# Designing a nanobody against ferrous iron transport protein A

Target sequence: MPLSMVEEGEPKTIVKVGGKEEVRKFLENLGFVDGTVVTVVSSLGGNMILKVKDSRVALGRDMASKIQVA

Starting nanobody (VHH): QVQLQESGGGLVQAGGSLRLSCAASGSLSSSTAMGWYRQAPGKQRELVAVILYGIIAFADSVKGRFTISRDNAKNTVYLQMDSLRPEDTAVYYCNADDYSPGGPNYWGQGTQVTVSS

Predicted structure:
Amino acid sequence: MPLSMVEEGEPKTIVKVGGKEEVRKFLENLGFVDGTVVTVVSSLGGNMILKVKDSRVALGRDMASKIQVA
Amino acid sequence: QVQLQESGGGLVQAGGSLRLSCAASGSLSSSTAMGWYRQAPGKQRELVAVILYGIIAFADSVKGRFTISRDNAKNTVYLQMDSLRPEDTAVYYCNADDYSPGGPNYWGQGTQVTVSS
């Protein structure tokens, strides 16, 4: 399921991060790796705010659509 | 070789604001993340905020109080720190980390931020 389709407050587990290698590695360094729990904190307009480990990550919905969760 | 020059640190009362700036002395690749880390005495260096390709990450502890922005034309990153608390007291380090294969990772000297109660 794309992360862009997840509702606020629903915890999901990251399965795969797609996209360009540099972006993928940057997100992996922030904790976006297989098995990590992500929660959508806010989903307003074209941007999403996510909780991953001890961080908040803001990214666009088009980029969130490249992140697969279960 | 790139050098990072930090400015804007200092002493401020709780509830106040500071704006940190960090300018790179040369060109950075488009795959270079710029951001801020901080280290308080006796603690580990922790992420404060980082930006790459419009993706912004920030620590839970600064949520809603700190804003990161970047001027790519000037190779400069800014940290606007609002509603400062004594717990924000630390040395703040600028970081520029290239996420391309073999890409360089640069650190600034650090700038002291002290928040008095």

The target, ferrous iron transport protein A, is a small component of a bacterial iron uptake system. Nothing here is tested at the bench: the structures and all effects on binding are a model's predictions. Residues are numbered sequentially along each chain, without an antibody numbering scheme.

## The site and the starting interface

The site has two parts. Its helical side presents the target's hydrophobic V23, F26, L27 and L30, bordered by polar E22, K25 and N29. Alongside runs the target's strand from S55 to L59.

The target's F26 is surrounded by the binder's A33 in CDR1, V50, L52 and I55 in CDR2, and Y99 in CDR3. Nearby, binder S31 meets target E22, binder Y53 meets V23, and binder A57 meets L30.

Along the strand, the binder's I56 and F58 form backbone hydrogen bonds with the target's A58 and R56, respectively. Framework residue D60 makes salt bridges to target K51 and R56, although it also lies near the like-charged D54. All substitutions below are in the binder.

## S31R + G54I

With S31R in CDR1 and G54I in CDR2, predicted affinity is lower than for the starting design. The binder adopts a different pose. R31 gives up the serine's contact with target E22 and hydrogen bonds to the backbone of N29. I54 lies against target F26 and M63, whereas the glycine only grazed A58. The new contacts probably fail to repay the rearrangement, though either substitution could be responsible. The starting design is kept.

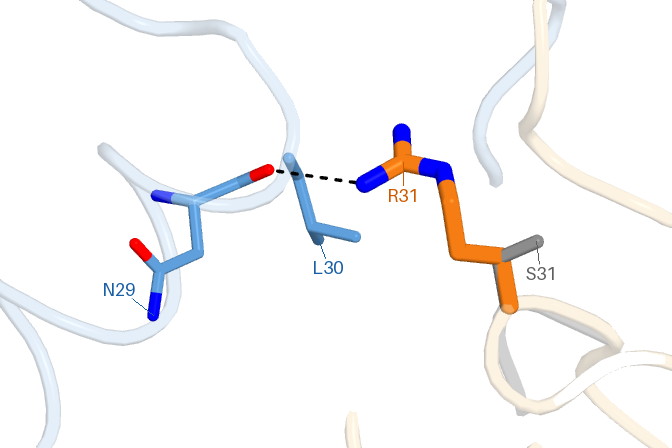
S31R near target N29 and L30, with the old binder laid onto the new pose, the old side chain gray, the new one orange and target residues blue. The close-ups each come from a single predicted structure, whose polar contacts are dashed; the text goes by what most predictions agree on, which may be fewer bonds.

## D98R

D98R leaves predicted affinity about the same. Neither side chain at this CDR3 position holds a steady contact with the target, which may explain why reversing the charge matters so little. Small changes elsewhere appear to cancel: for example, binder Y53 gains a hydrogen bond to target E22 while binder Y99 loses its bond to N29. The substitution is not adopted.

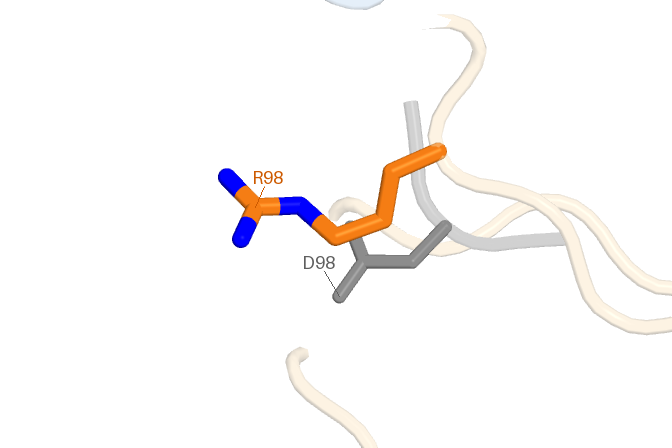
D98R, with no target residue close enough to be drawn.

## S100K

The S100K variant is predicted to bind about as tightly as the starting design. A lysine in CDR3 might pair with the target's acidic E22, but it only brushes that residue, as the serine did. An opposite charge nearby does not guarantee a salt bridge, and S100 stays.

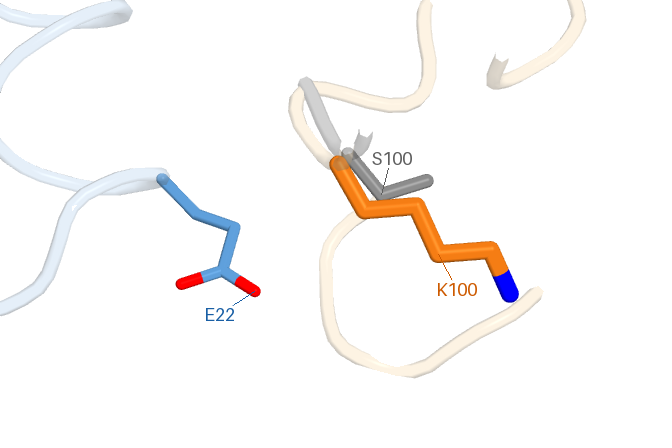
S100K beside target E22.

## G54Q

Predicted affinity is higher with G54Q. Like the glycine, Q54 makes only glancing contact with target A58. Elsewhere, binder Y53 gains a hydrogen bond to target E22, and binder I55 loses contact with L27. Replacing a flexible glycine may steady CDR2, but the contacts do not settle the cause, since the same Y53 bond appeared with D98R without benefit. This variant becomes the best design so far.

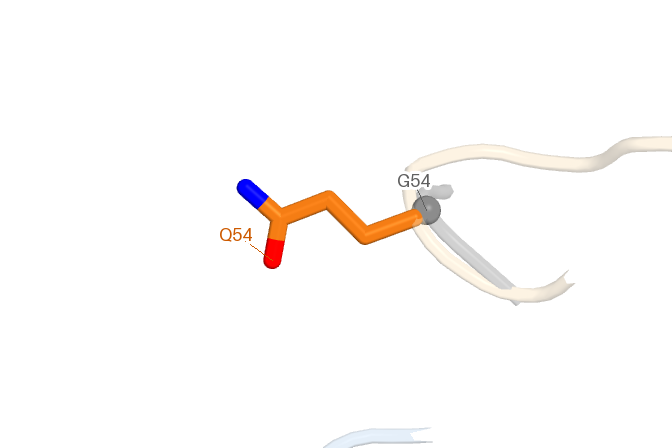
G54Q, with no target residue within drawing range.

## I55N + A57T + A59Y + Y99F

Combining I55N, A57T, A59Y and Y99F gives much lower predicted affinity. The model cannot place this binder with confidence, so only the old contacts offer clues. I55 and A57 covered the target's hydrophobic F26, L59 and L30, and both become more polar. A59, at the fringe of target D54 and S55, becomes far bulkier, while F99 lacks the hydroxyl available for bonding to target N29. Any of these could contribute, and none is kept.

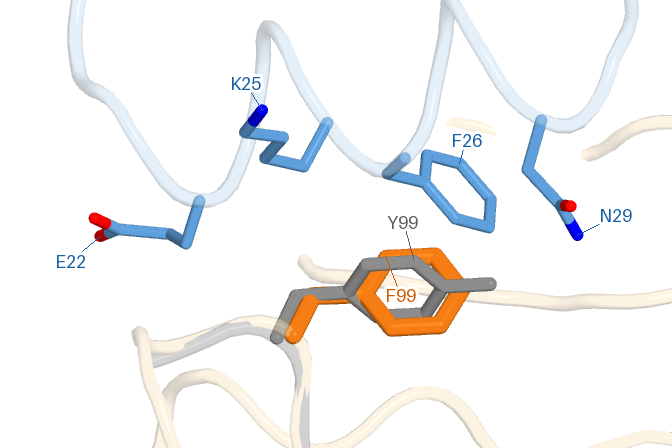
Y99F with target E22, K25, F26 and N29, the variant laid onto the earlier design's pose.

## Y53T + I55V + F58Q + Y99W

The variant carrying Y53T, I55V, F58Q and Y99W is predicted to bind far more weakly than the best design so far. No reliable binding arrangement emerges. Threonine is probably too short to reproduce Y53's contacts with target E22 and V23. Valine trims the side chain facing F26, glutamine removes a ring beside the target's strand, and tryptophan enlarges the ring against the helix. Their effects cannot be separated, and the set is dropped.

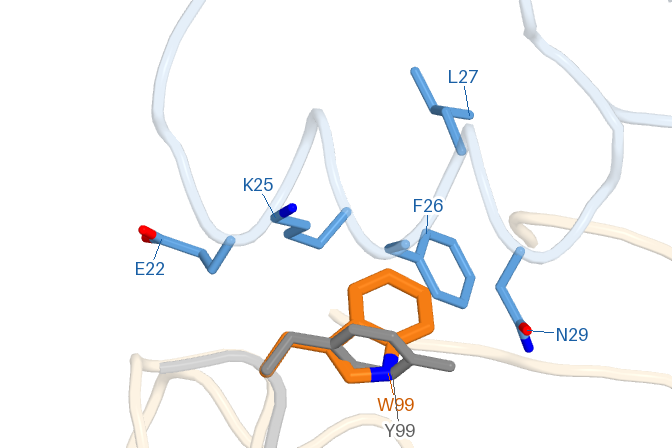
Y99W laid onto the earlier design's pose, with target E22, K25, F26, L27 and N29.

## A33K

A33K alone lowers predicted affinity sharply. The alanine's methyl group in CDR1 rested against target F26, and with lysine the model finds no convincing complex. The likely reason is that a long, charged side chain has neither room nor a charge partner in this tight hydrophobic cluster. A33 is retained.

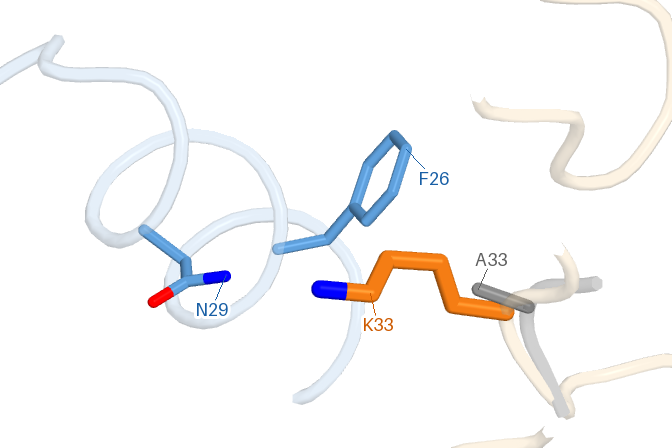
A33K near target F26 and N29, the variant laid onto the earlier design's pose.

## Y99I

Predicted affinity falls steeply with Y99I. The tyrosine lay across the target's E22, K25, F26 and N29 and hydrogen bonded to N29, whereas the isoleucine variant has no dependable placement. Hydrophobic character alone seems insufficient here, perhaps because a branched aliphatic group cannot cover the helix as a flat ring does. Y99 remains.

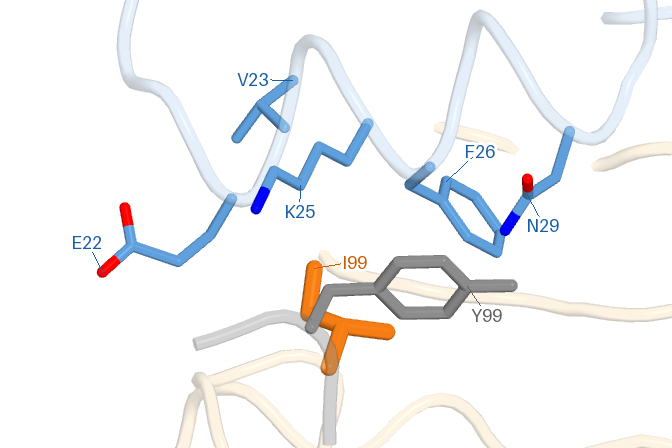
Y99I with target E22, V23, K25, F26 and N29.

## V50M + I55V

Together, V50M and I55V are predicted to make the binder attach more weakly. M50 still meets target F26, and V55 keeps F26 and L59 while adding M63. Binder L52 and F58 gain contacts too, so the contacts alone do not explain the decline. Lengthening one side chain and shortening another may spoil the fit around F26. Neither is carried forward.

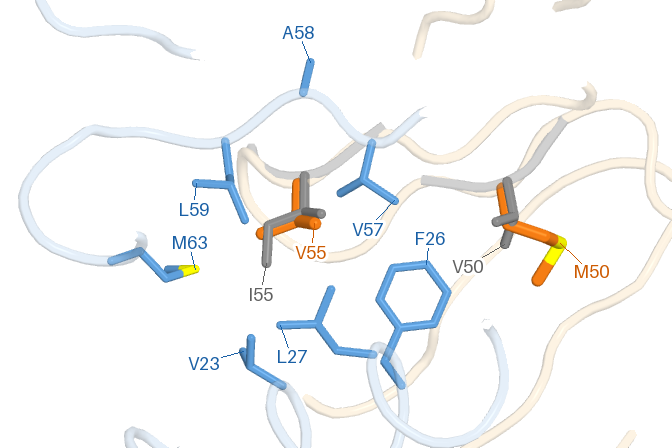
V50M and I55V among target V23, F26, L27, V57, A58, L59 and M63.

## I55L + I56L

Exchanging two CDR2 isoleucines, I55L and I56L, makes predicted affinity much lower. L55 still touches target F26 but trades L59 for M63. L56 loses the backbone hydrogen bond to target A58, and binder S31, A33 and Y53 lose contacts with the helix. Isoleucine branches next to the backbone and favors extended strands, so leucine may hold this segment less well despite having the same formula. The pair is discarded.

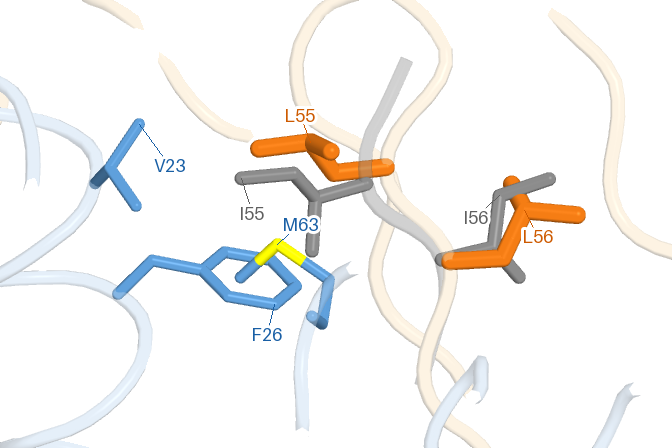
I55L and I56L with target V23, F26 and M63, the old binder laid onto the new pose.

## I55L

On its own, I55L is also predicted to bind much more weakly than the best design so far. The pose shifts, with L55 meeting target V23, F26 and M63 but leaving L59. Binder F58 gains a backbone hydrogen bond to target A58, suggesting that the strand pairing slips, and S31, A33 and Y53 again lose helix contacts. This single change is enough for a large loss, so the shape of I55 appears to matter. It stays.

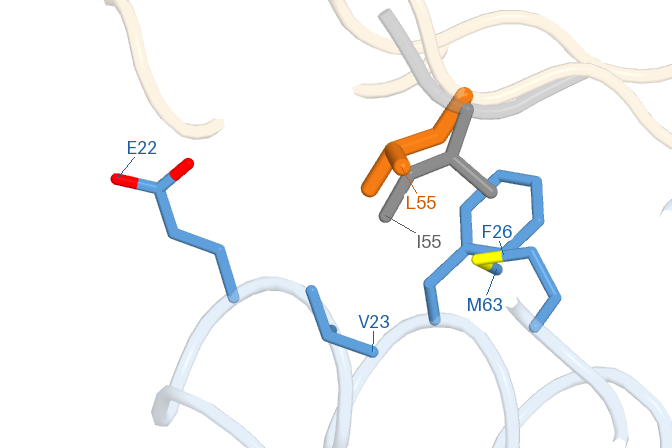
I55L with target E22, V23, F26 and M63, the old binder laid onto the new pose.

## Y99H

Y99H makes little difference to predicted affinity. Histidine keeps the contacts with target E22 and F26 but gives up K25 and N29, while binder P101 picks up target E21. Set beside Y99I, this suggests that a flat ring matters more than the hydrogen bond to N29. With no clear gain, tyrosine is kept.

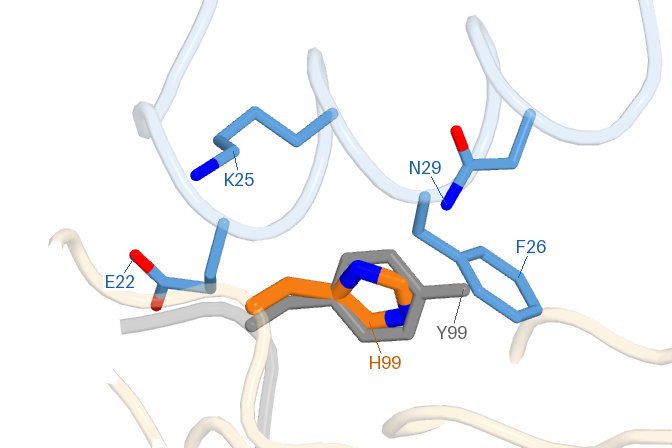
Y99H beside target E22, K25, F26 and N29.

## L28I + F58W

With L28I and F58W, the nanobody is predicted to bind more tightly. Position 28 in CDR1 has no stable target contact before or after. W58 preserves the backbone hydrogen bond to target R56 and adds contacts with I49, R56 and A58, while binder P101 reaches target E21. The broad indole ring covering the strand surface is the likelier source of the gain, although F58W is not tested alone. Both substitutions enter the best design so far.

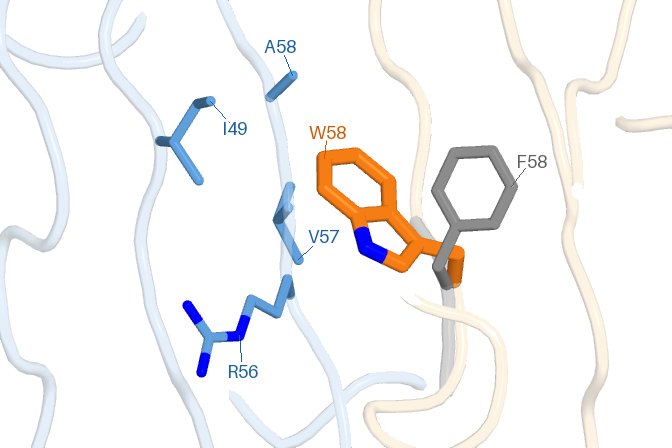
F58W with target I49, R56, V57 and A58.

## W58D

Predicted affinity is lower after W58D. The backbone hydrogen bond to target R56 survives, but the ring's contacts with I49, R56 and A58 disappear, and the aspartate forms no salt bridge with the arginine. This supports the inference that position 58 benefits more from covering surface than from offering a complementary charge. W58 is retained.

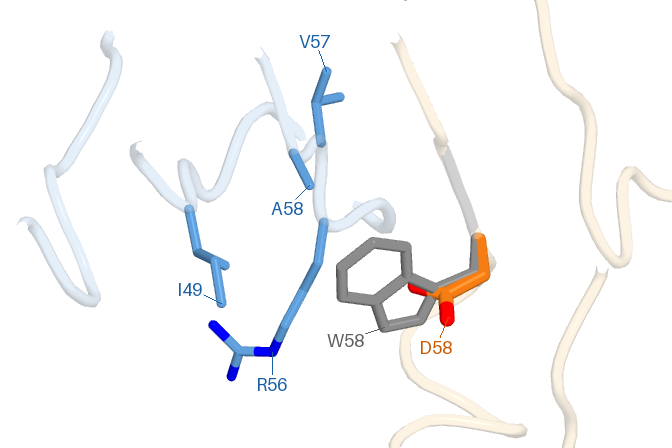
W58D with target I49, R56, V57 and A58.

## A33L + V50E + L52F + A57M

A large drop in predicted affinity follows A33L, V50E, L52F and A57M. The model gives no trustworthy complex. A33, V50 and L52 all touched target F26, and A57 touched L30. Three of the replacements add bulk, and E50 brings a charge to a hydrophobic surface. Crowding and charge burial are both plausible causes, but no single substitution can be blamed. All are set aside.

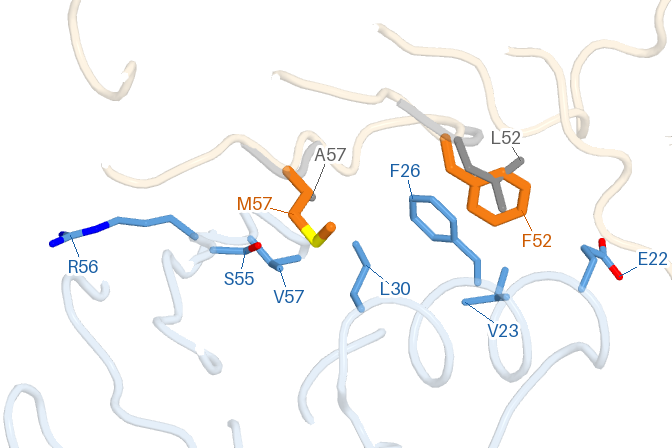
L52F and A57M laid onto the earlier design's pose, with target E22, V23, F26, L30, S55, R56 and V57.

## L52Q

The L52Q variant is predicted to bind far more weakly. Glutamine still meets target F26, adds V23 and hydrogen bonds to the backbone of E22, while binder Y53 stops resting against E22. The contacts alone would not suggest such a loss. Burying a polar amide costs it favorable interactions with water, and the new bond probably does not repay that cost. L52 stays.

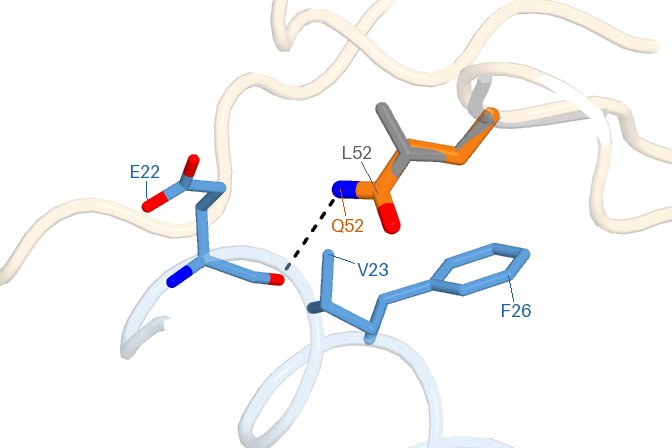
L52Q with target E22, V23 and F26.

## S31G + Q54R + D97E + D98R

Predicted affinity is higher with S31G, Q54R, D97E and D98R together. G31 loosens the contact with target E22, R54 only skims A58 and L59, E97 makes no lasting contact, and R98 just reaches E22. Binder L52 gains target V23, while Y53 lies less closely against E22 but keeps its hydrogen bond.

These contacts offer no clear explanation. Added positive charge might suit the target's acidic E21 and E22, but D98R alone made no clear difference in the starting design. All four substitutions are carried forward.

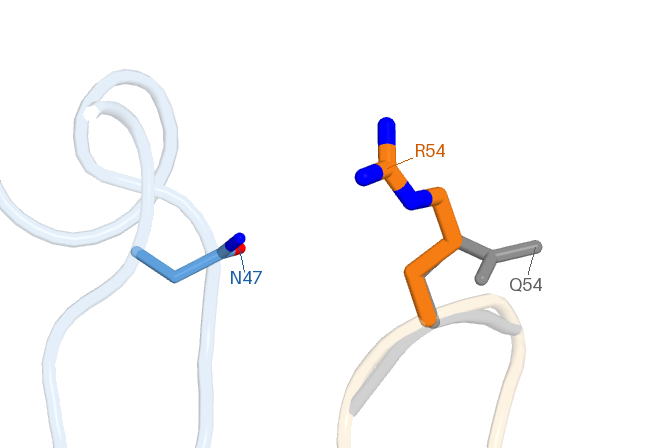
Q54R near target N47.

## The best design overall

This last variant is the best overall, with much higher predicted affinity than the start and a confidently modelled interface. It differs from the starting nanobody by L28I + S31G + G54R + F58W + D97E + D98R.

Final sequence: QVQLQESGGGLVQAGGSLRLSCAASGSISSGTAMGWYRQAPGKQRELVAVILYRIIAWADSVKGRFTISRDNAKNTVYLQMDSLRPEDTAVYYCNAERYSPGGPNYWGQGTQVTVSS

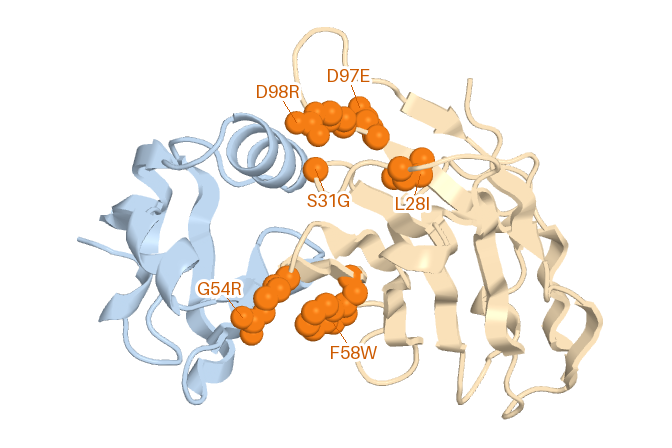
The whole final complex, with the target pale blue, the binder pale orange and side chains that differ from the start shown as orange spheres.

## What this target wants from a binder

The predictions favor a close hydrophobic fit around the target's F26: a small residue at binder position 33, valine at 50, leucine at 52 and isoleucine specifically at 55. A flat ring at 99, tyrosine or histidine, suits the adjoining helix surface. Binder Y53 and A57 complete this side against target E22, V23 and L30, though they are only ever changed in groups.

Along the target's strand, the favored designs keep the backbone hydrogen bonds from binder positions 56 and 58, with tryptophan at 58 covering target I49, R56 and A58. They also retain the salt bridges from binder D60 to target K51 and R56, whose importance is untested. Peripheral positions 54, 98 and 100 accept long polar or positively charged side chains.

The predictions argue against lysine at 33, glutamine at 52, leucine at 55, and giving up the rings at 58 or 99. More broadly, they favor leaving the cluster around F26 intact, since extra contacts there do not make up for a side chain of unsuitable shape or polarity.